The target is a thioredoxin family protein from Bacteroidota: MTTEMLQLTLDATASSKAILVYFFSDHCAPCQSLRPKVDALLKEEFPQMKLMLIDSEKHPEVTAHFQVFANPTLLVYFEGHEHYRLSKYVSIPQLETAVERPYSLLFDN

The starting binder is an antibody Fv, numbered sequentially along each chain: VH: QVQLQQSGGGLVQPGGSMKIFCAASGFTNFPPYMDWVRQSPEKGLEWVAEIKKNYDDIETYYAESVKGRFTITRDDSKSRMSLQMNSLRAEDTGIYYCSGRKGKNIYWGQGTTVTVSS VL: DIQLTQTPLSLPVSLGDQASISCRSSQSVISSYSSNSLHWYLQKPGQSPKLLIYKASNRASGVPDRFSGSGSGTDFTLKISSVEAEDLGVYFCSQRLSGLTFGGGTKLEIK

Here is the predicted structure of the unmutated complex.
Amino acid sequence: MTTEMLQLTLDATASSKAILVYFFSDHCAPCQSLRPKVDALLKEEFPQMKLMLIDSEKHPEVTAHFQVFANPTLLVYFEGHEHYRLSKYVSIPQLETAVERPYSLLFDN
Amino acid sequence: QVQLQQSGGGLVQPGGSMKIFCAASGFTNFPPYMDWVRQSPEKGLEWVAEIKKNYDDIETYYAESVKGRFTITRDDSKSRMSLQMNSLRAEDTGIYYCSGRKGKNIYWGQGTTVTVSS
Amino acid sequence: DIQLTQTPLSLPVSLGDQASISCRSSQSVISSYSSNSLHWYLQKPGQSPKLLIYKASNRASGVPDRFSGSGSGTDFTLKISSVEAEDLGVYFCSQRLSGLTFGGGTKLEIK
């Protein structure tokens, strides 16, 4: 049986032109420090990219489905397809580099 | 070619109203963040208003000097932004530019002159 | 609001000279994601401003490499290594970290 959060996440990744799925937990200090920086980056530089937050401890069914093995993990989706995946020691320059070209082709072309 | 084309403007008496427009062409998507910036010899470049679209949310922001008198709107289906200016004052006189970002570049319209004079 | 102060207000040059324009902000323009939210524009007579440099040091598309930007936080510099006639006009810095504000402009003109 698909849970409500898993179904919402599957629907969001399938229907959104651009979405970042951010897996975190309250016990992940790097997640807590990175999260506001990711939010600011998307709002300022990639405003047409959605941000979806998944609490890995509350939703193990979602982490299992997407094969997420560490926090933080960021799944970069464009047009229903996972283009990139970033885990562990994620930096803002690394994320910006992963997103910039496919975002530009989709929205700035 | 990518272009912001402005229309409207002209002469208006103090206390009057005017609406100016900014239309985008050559953009795949109407820019999610759009601004009005005005220019006068006295004040230089001065931000006036901003309209942001983040997903389905639309937020508007105004400079203190125009708050309550000006209304910024957008129509993404027509790739157009508008500025309704009410209760106009002499200090609102200037060249009004629309501005929008596409990727790393920031495009500006050609400017339209608004003159508030009796 | 973040105030931007440009110096000089007027910069007379000969063609081929190096030119340097300063922009100082009243507070840091570094974003929470460690990017400088400071941009440079050129406005030629009768035209709208055109972007030259974004995020302090990145040239916009089509901008010649004689233009360079540097600085971080509160102090920024635009340099032109060898001034050409098409470079004449008024240069503005701007920031978008907190609101949108502009410097007062620097007029680059022939002496």

The site on the target includes a helical stretch from P36 to E45, the loop from F46 to M49 and the strand residue K50. It also takes in helical residues from I92 to S104 and the tail, F107 to N109. All structures and outcomes here are computed, so every statement about binding is a prediction from a modelled interface, not a measurement.

Would heavy-chain Y33F and Y55W tighten or loosen the grip on the target? Neither, the prediction says. Without its hydroxyl, heavy-chain residue 33 gives up a hydrogen bond to the backbone of target K43 but stays against P47. The tryptophan keeps the tyrosine's contact with target K50 and adds Q48. Gains and losses may cancel, and the starting design remains the running best.

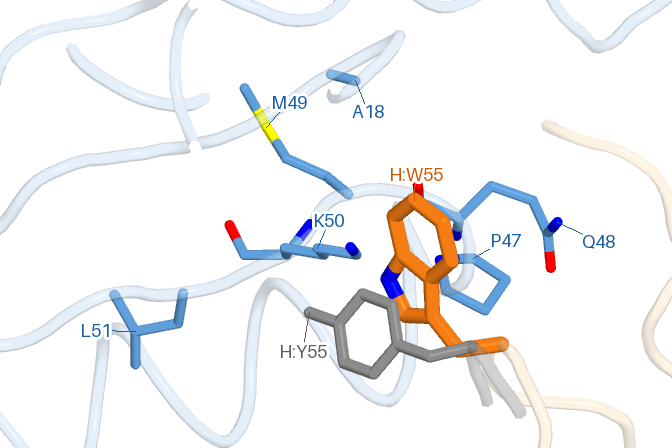
Heavy-chain Y55W near target P47, Q48 and K50, with the old side chain gray, the new one orange and the target blue. Dashes in these pictures mark polar contacts in a single prediction; the text follows the consensus of the predictions, so the two can differ.

Give me a call on heavy-chain Y33F and R101H with light-chain S32F: keep, cut, or indifferent? Cut; predicted binding worsens. Heavy-chain R101 has a salt bridge to target E45 and a hydrogen bond to the E44 backbone, whereas the shorter, mostly neutral histidine only rests against P47. Light-chain F32 meets target K37, but the binder also moves, which makes blame hard to assign.

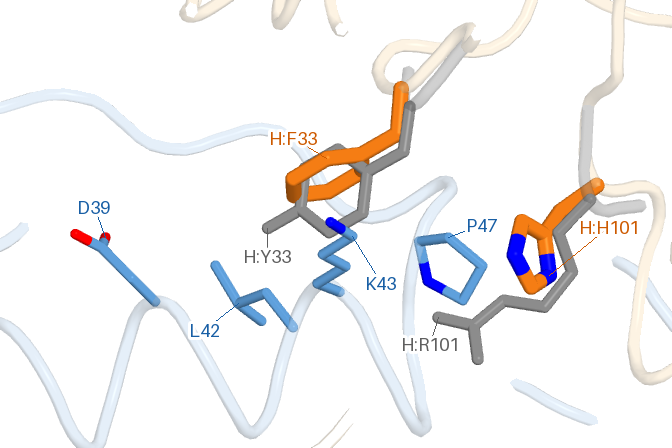
Heavy-chain Y33F and R101H near target L42, K43 and P47, with the old binder laid onto the new pose.

Please excuse the basic question, but what do light-chain Y33F and K55A do to affinity? They reduce predicted affinity sharply. In the running best, light-chain Y33 lies across target A40, L41, E44 and I92 and hydrogen-bonds to E45, while light-chain K55 forms salt bridges with E45 and E96. The variant cannot be placed reliably, perhaps because both of these partners for E45 go at once.

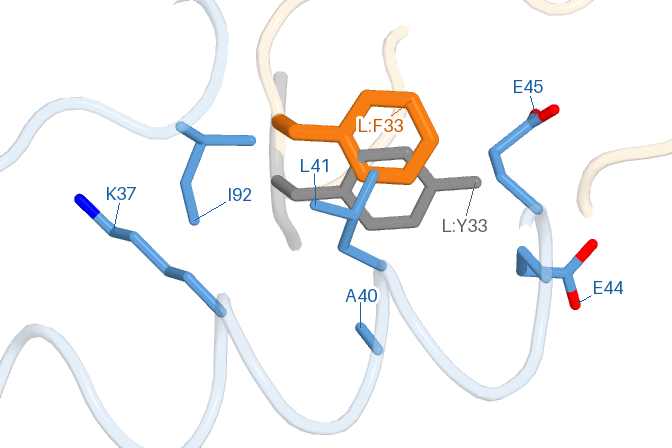
Light-chain Y33F with target A40, L41, E44, E45 and I92.

Do heavy-chain Y55H and R101D with light-chain Y33H compromise recognition of the target? Yes, predicted recognition suffers badly. With no trustworthy placement, we can reason only from the old contacts. Aspartate would put negative charge where arginine faces target E44 and E45, and the histidines offer smaller, more polar rings than the tyrosines they replace.

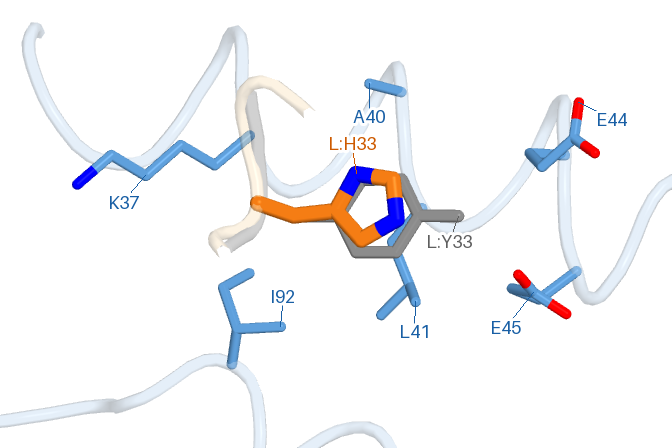
Light-chain Y33H near target L41, E44 and E45, with the variant laid onto the earlier pose.

I'm tempted to drop heavy-chain Y55N and K102R with light-chain Y33V from the panel. Would that mean missing a better binder? No; predicted binding falls steeply, and the pose is again uncertain. Heavy-chain residue 102, beside target D108, keeps its charge. The likelier costs are the missing rings, one against target K50 and the other across the helix carrying L41.

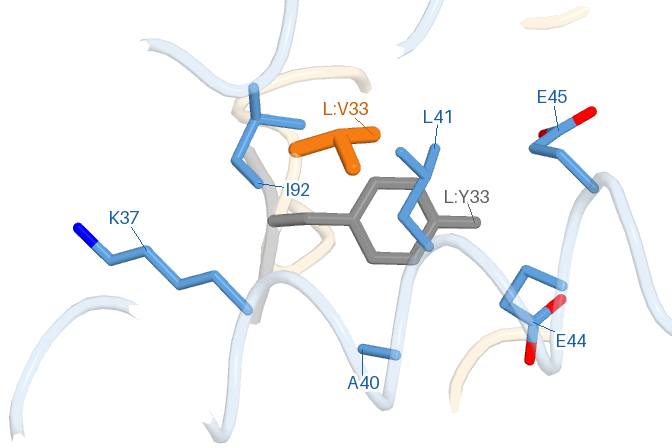
Light-chain Y33V with target A40, L41, E45 and I92.

Would heavy-chain P32D and G103L tighten or loosen the grip? Tighten it, as modelled, and this variant becomes the running best. Aspartate keeps proline's contacts with target P47 and Q48 and adds a hydrogen bond to Q48. Glycine offers only a backbone hydrogen bond to target D108; leucine retains it and lays a nonpolar side chain against F46 and S104. Either gain could explain the result, which comes despite heavy-chain R101 losing its bridge to target E45.

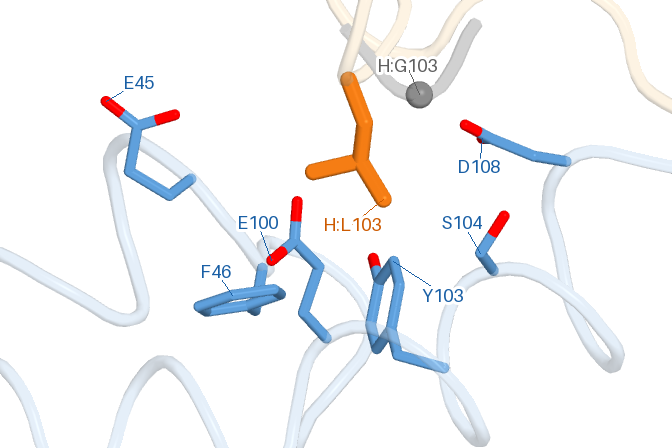
Heavy-chain G103L among target F46, Y103, S104 and D108.

What is your call on light-chain Y33F, K55N and R96I? Cut; computed binding worsens. The binder sits differently, with the phenylalanine still covering the target helix and the isoleucine newly meeting K43 and E44. But the hydrogen bond to target E45 is gone, and neutral asparagine cannot replace lysine's bridges to E45 and E96. Nonpolar contact seems a poor substitute for pairing these acids.

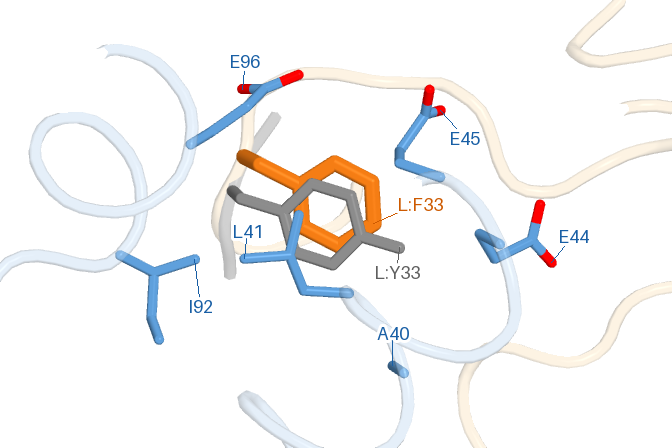
Light-chain Y33F near target L41, E45, I92 and E96, with the old binder laid onto the new pose.

What do heavy-chain F27Y and D32Y do to affinity? They reduce it, by prediction. Heavy-chain residue 27 loses a faint contact with target N109. The tyrosine at 32 still touches target Q48, but gives up the hydrogen bond there and the contact with P47. Heavy-chain Y55 also loses a backbone bond to target P47, suggesting that the bulky ring disturbs the fit along this loop.

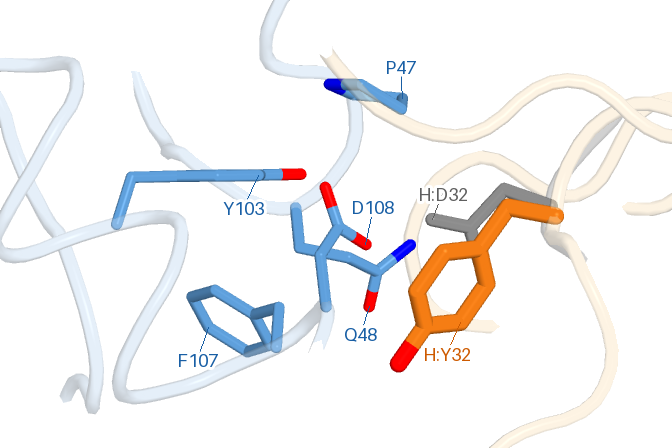
Heavy-chain D32Y near target P47, Q48 and Y103.

Do heavy-chain Y33F and light-chain S32L compromise recognition? No, predicted recognition improves, and both mutations join the running best. The phenylalanine stays against target E44 and P47 without the bond to K43. Where serine only grazes the helix, leucine settles onto target A40, a natural nonpolar match. Since heavy-chain Y33F also appears in a neutral variant and a weaker one, the leucine may be the source of the gain, though it is never tested alone.

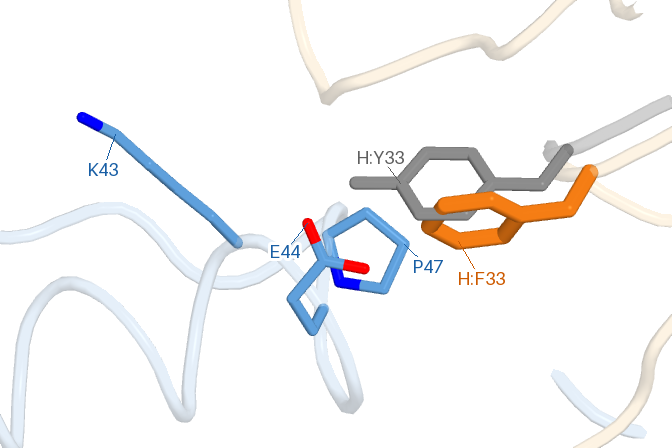
Heavy-chain Y33F beside target K43, E44 and P47.

Suppose I drop heavy-chain F27Y and R101S with light-chain L32E. Would I miss a better binder? No; modelled binding declines steeply. In an altered pose, the glutamate forms a salt bridge with target K37, but the contact with A40 is lost. Serine touches target P47 in place of arginine's bonds to E44, and the tyrosine leaves N109 alone. An appealing new charge pair need not repay what is removed.

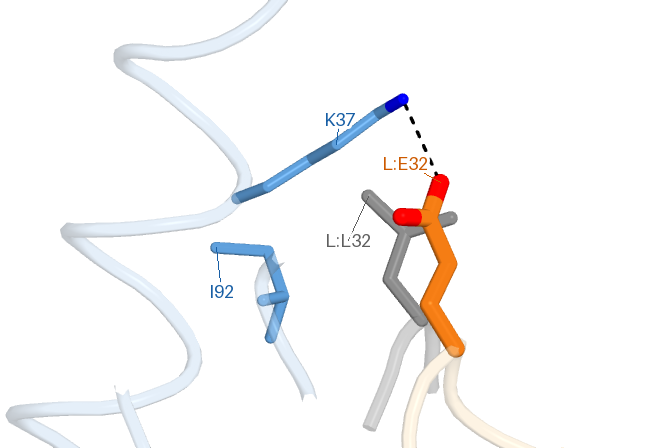
Light-chain L32E near target K37 and I92, with the old binder laid onto the new pose.

Would heavy-chain R101K and K102Q tighten or loosen the grip? Loosen it greatly, the prediction says. Lysine keeps the bond to the backbone of target E44 and moves the salt bridge from E44 to E45. Glutamine only brushes the tail where its predecessor rests on target D108, and heavy-chain T28 and N29 lose bonds to target N109 and L106. The looser tail may matter, but the contacts do not fully explain so large a drop.

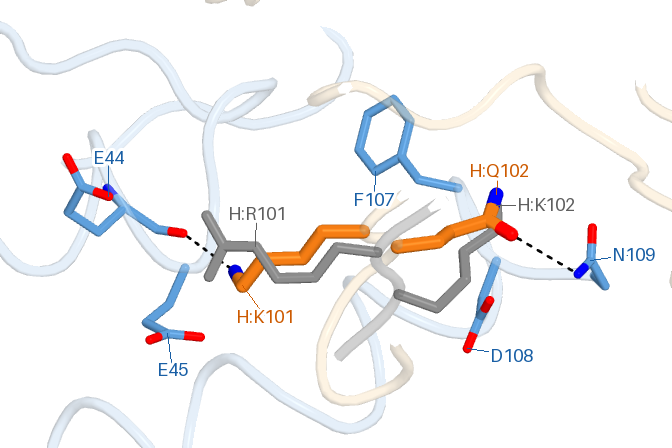
Heavy-chain R101K and K102Q with target E44, E45 and F107 to N109.

Keep, cut, or indifferent on heavy-chain T28K, K102Q and K104H? Keep; predicted binding improves, giving a new running best. The long lysine reaches the backbone of target L105 and L106, which threonine does not, while still holding N109. Glutamine now hydrogen-bonds to the backbone of target F107, and histidine swaps a salt bridge with E100 for a hydrogen bond. Heavy-chain K102Q thus appears in both a loss and a gain, so its effect may depend on its neighbours.

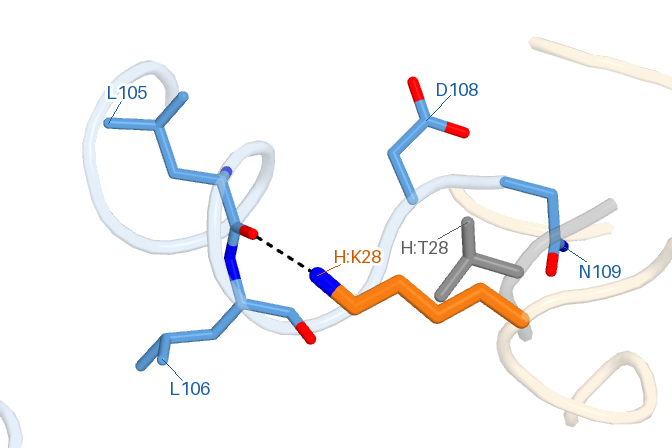
Heavy-chain T28K beside target L105, L106, D108 and N109.

What happens to affinity with heavy-chain K52D and R101Y plus light-chain Y33I? Predicted affinity drops sharply. Both heavy-chain mutations remove a salt bridge to target E44, and one brings a like charge toward it. Isoleucine touches target L41 and I92 but cannot hydrogen-bond to E45. The binder slides and loses contacts with the tail, plausibly because the acidic patch no longer anchors it.

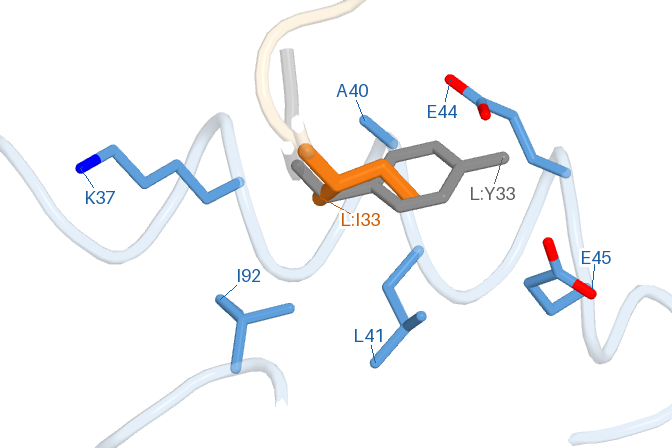
Light-chain Y33I among target L41, E44, E45 and I92.

Do heavy-chain F30L, N105Q and Y107W compromise recognition? No, computed recognition improves, and all three enter the running best. The broad tryptophan rests against target N109, which tyrosine only skims, while leucine makes slight contact there and glutamine gives up asparagine's bond to D108. Heavy-chain K28 and N29 trade some earlier bonds for backbone pairing with target N109 and D108. The benefit may lie in this resettling of the tail.

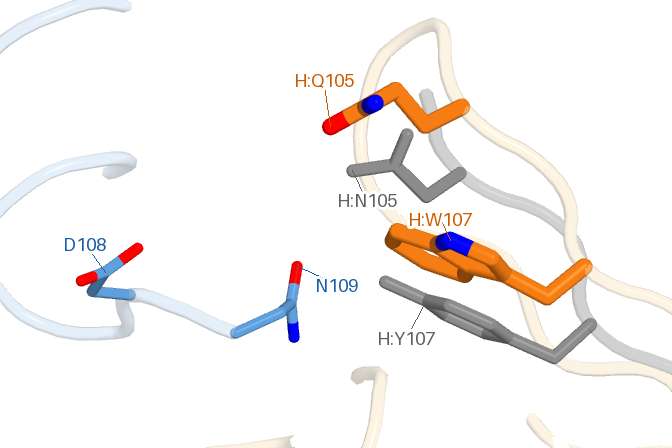
Heavy-chain Y107W and N105Q near target D108 and N109.

Would dropping heavy-chain D32S, N54W and L103M mean missing a better binder? No; predicted binding is much weaker. Serine keeps the hydrogen bond to target Q48 but loses aspartate's bond to Y103. Methionine stays on target F46, exchanging S104 for E100, and tryptophan adds contact with K43 and P47. Yet the backbone pairing with the tail comes undone, which may outweigh the added surface.

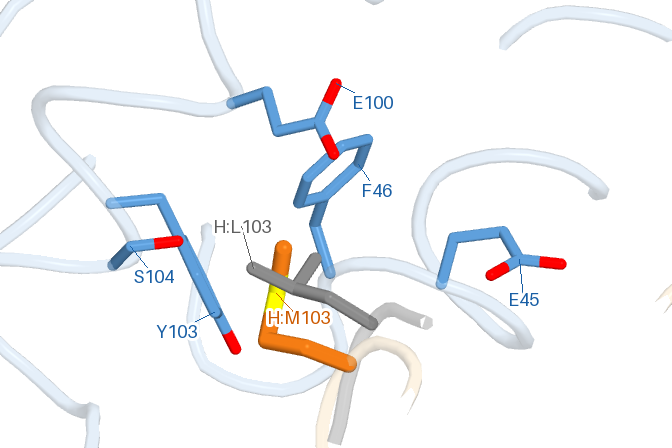
Heavy-chain L103M among target F46, E100, Y103 and S104.

Would heavy-chain N29W and light-chain Y33V tighten or loosen the grip? Loosen it substantially, as modelled. Tryptophan spreads over target F107 to N109, but preserves only part of asparagine's hydrogen bonding. Valine touches target K37, L41 and I92, and lets go of A40, E44 and E45. Both mutations trade directional bonds for nonpolar contact, apparently at a cost.

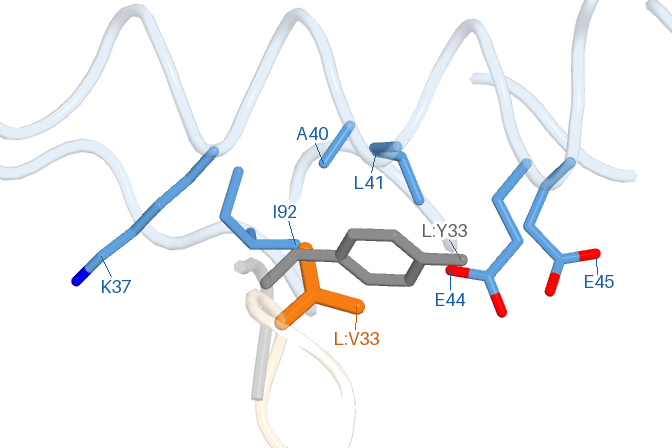
Light-chain Y33V near target K37, L41, E45 and I92.

Give me a call on heavy-chain F27W and L103R with light-chain L32F: keep, cut, or indifferent? Cut; predicted binding worsens greatly. The new rings touch the same target residues as before, N109 and A40. Arginine forms salt bridges with target E45, E96 and E100, but abandons leucine's contacts with Y103 and S104, and several bonds to the tail disappear. Charge may be poor compensation for a snug nonpolar fit beside target F46.

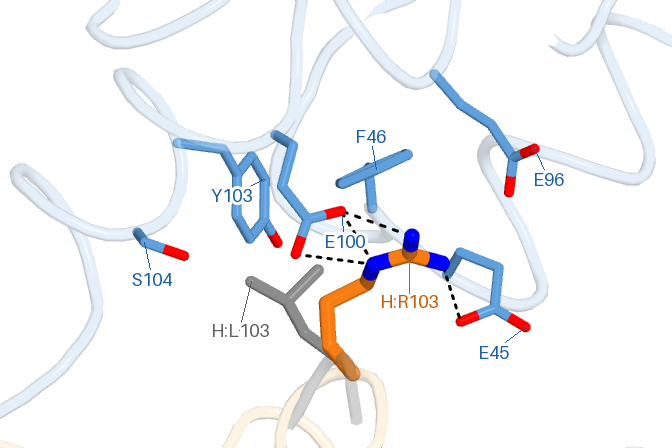
Heavy-chain L103R among target E45, F46, E96 and E100.

The best design overall is the variant that adds heavy-chain F30L, N105Q and Y107W. It also carries heavy-chain T28K, P32D, Y33F, K102Q, G103L and K104H, and light-chain S32L. Its interface is modelled with confidence, and its predicted binding is far better than that of the start.

Its sequence is: VH: QVQLQQSGGGLVQPGGSMKIFCAASGFKNLPDFMDWVRQSPEKGLEWVAEIKKNYDDIETYYAESVKGRFTITRDDSKSRMSLQMNSLRAEDTGIYYCSGRQLHQIWWGQGTTVTVSS VL: DIQLTQTPLSLPVSLGDQASISCRSSQSVISLYSSNSLHWYLQKPGQSPKLLIYKASNRASGVPDRFSGSGSGTDFTLKISSVEAEDLGVYFCSQRLSGLTFGGGTKLEIK

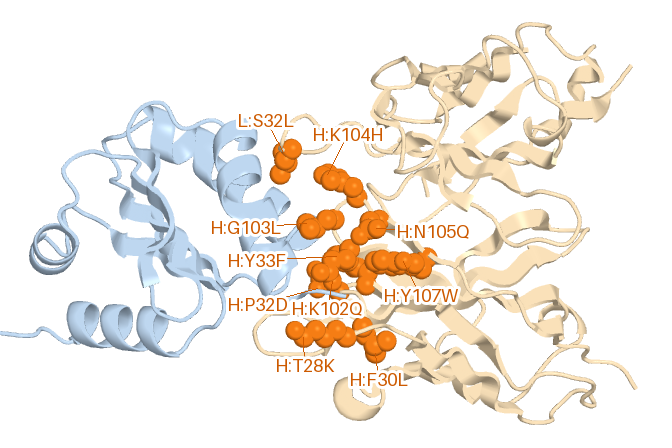
The whole final complex, with the target pale blue, the binder pale orange and the side chains that differ from the start as orange spheres.

So what does this target want? Mutations always come in groups here, so preferences at single positions are inferences. Along the target helices, the predictions favor light-chain Y33, whose ring covers L41 and I92 while its hydroxyl meets E45, and light-chain K55 to pair with E45 and E96. They favor leucine at light-chain 32 against target A40 and at heavy-chain 103 against target F46, Y103 and S104.

Around target P47 to K50, they favor a small hydrogen-bond acceptor at heavy-chain 32 and aromatic rings at heavy-chain 33 and 55. For the tail, they favor polar heavy-chain K28, N29 and Q102 bonding to the target backbone, with heavy-chain W107 against target N109. Histidine at heavy-chain 104 appears sufficient for target E100.

The predictions argue against replacing light-chain Y33 or heavy-chain R101, since every variant that does so fares worse, although the arginine has no steady contact in the final model. They also discourage placing acids near target E44 and E45, and gaining bulk or salt bridges at the expense of the hydrogen bonds that hold the tail.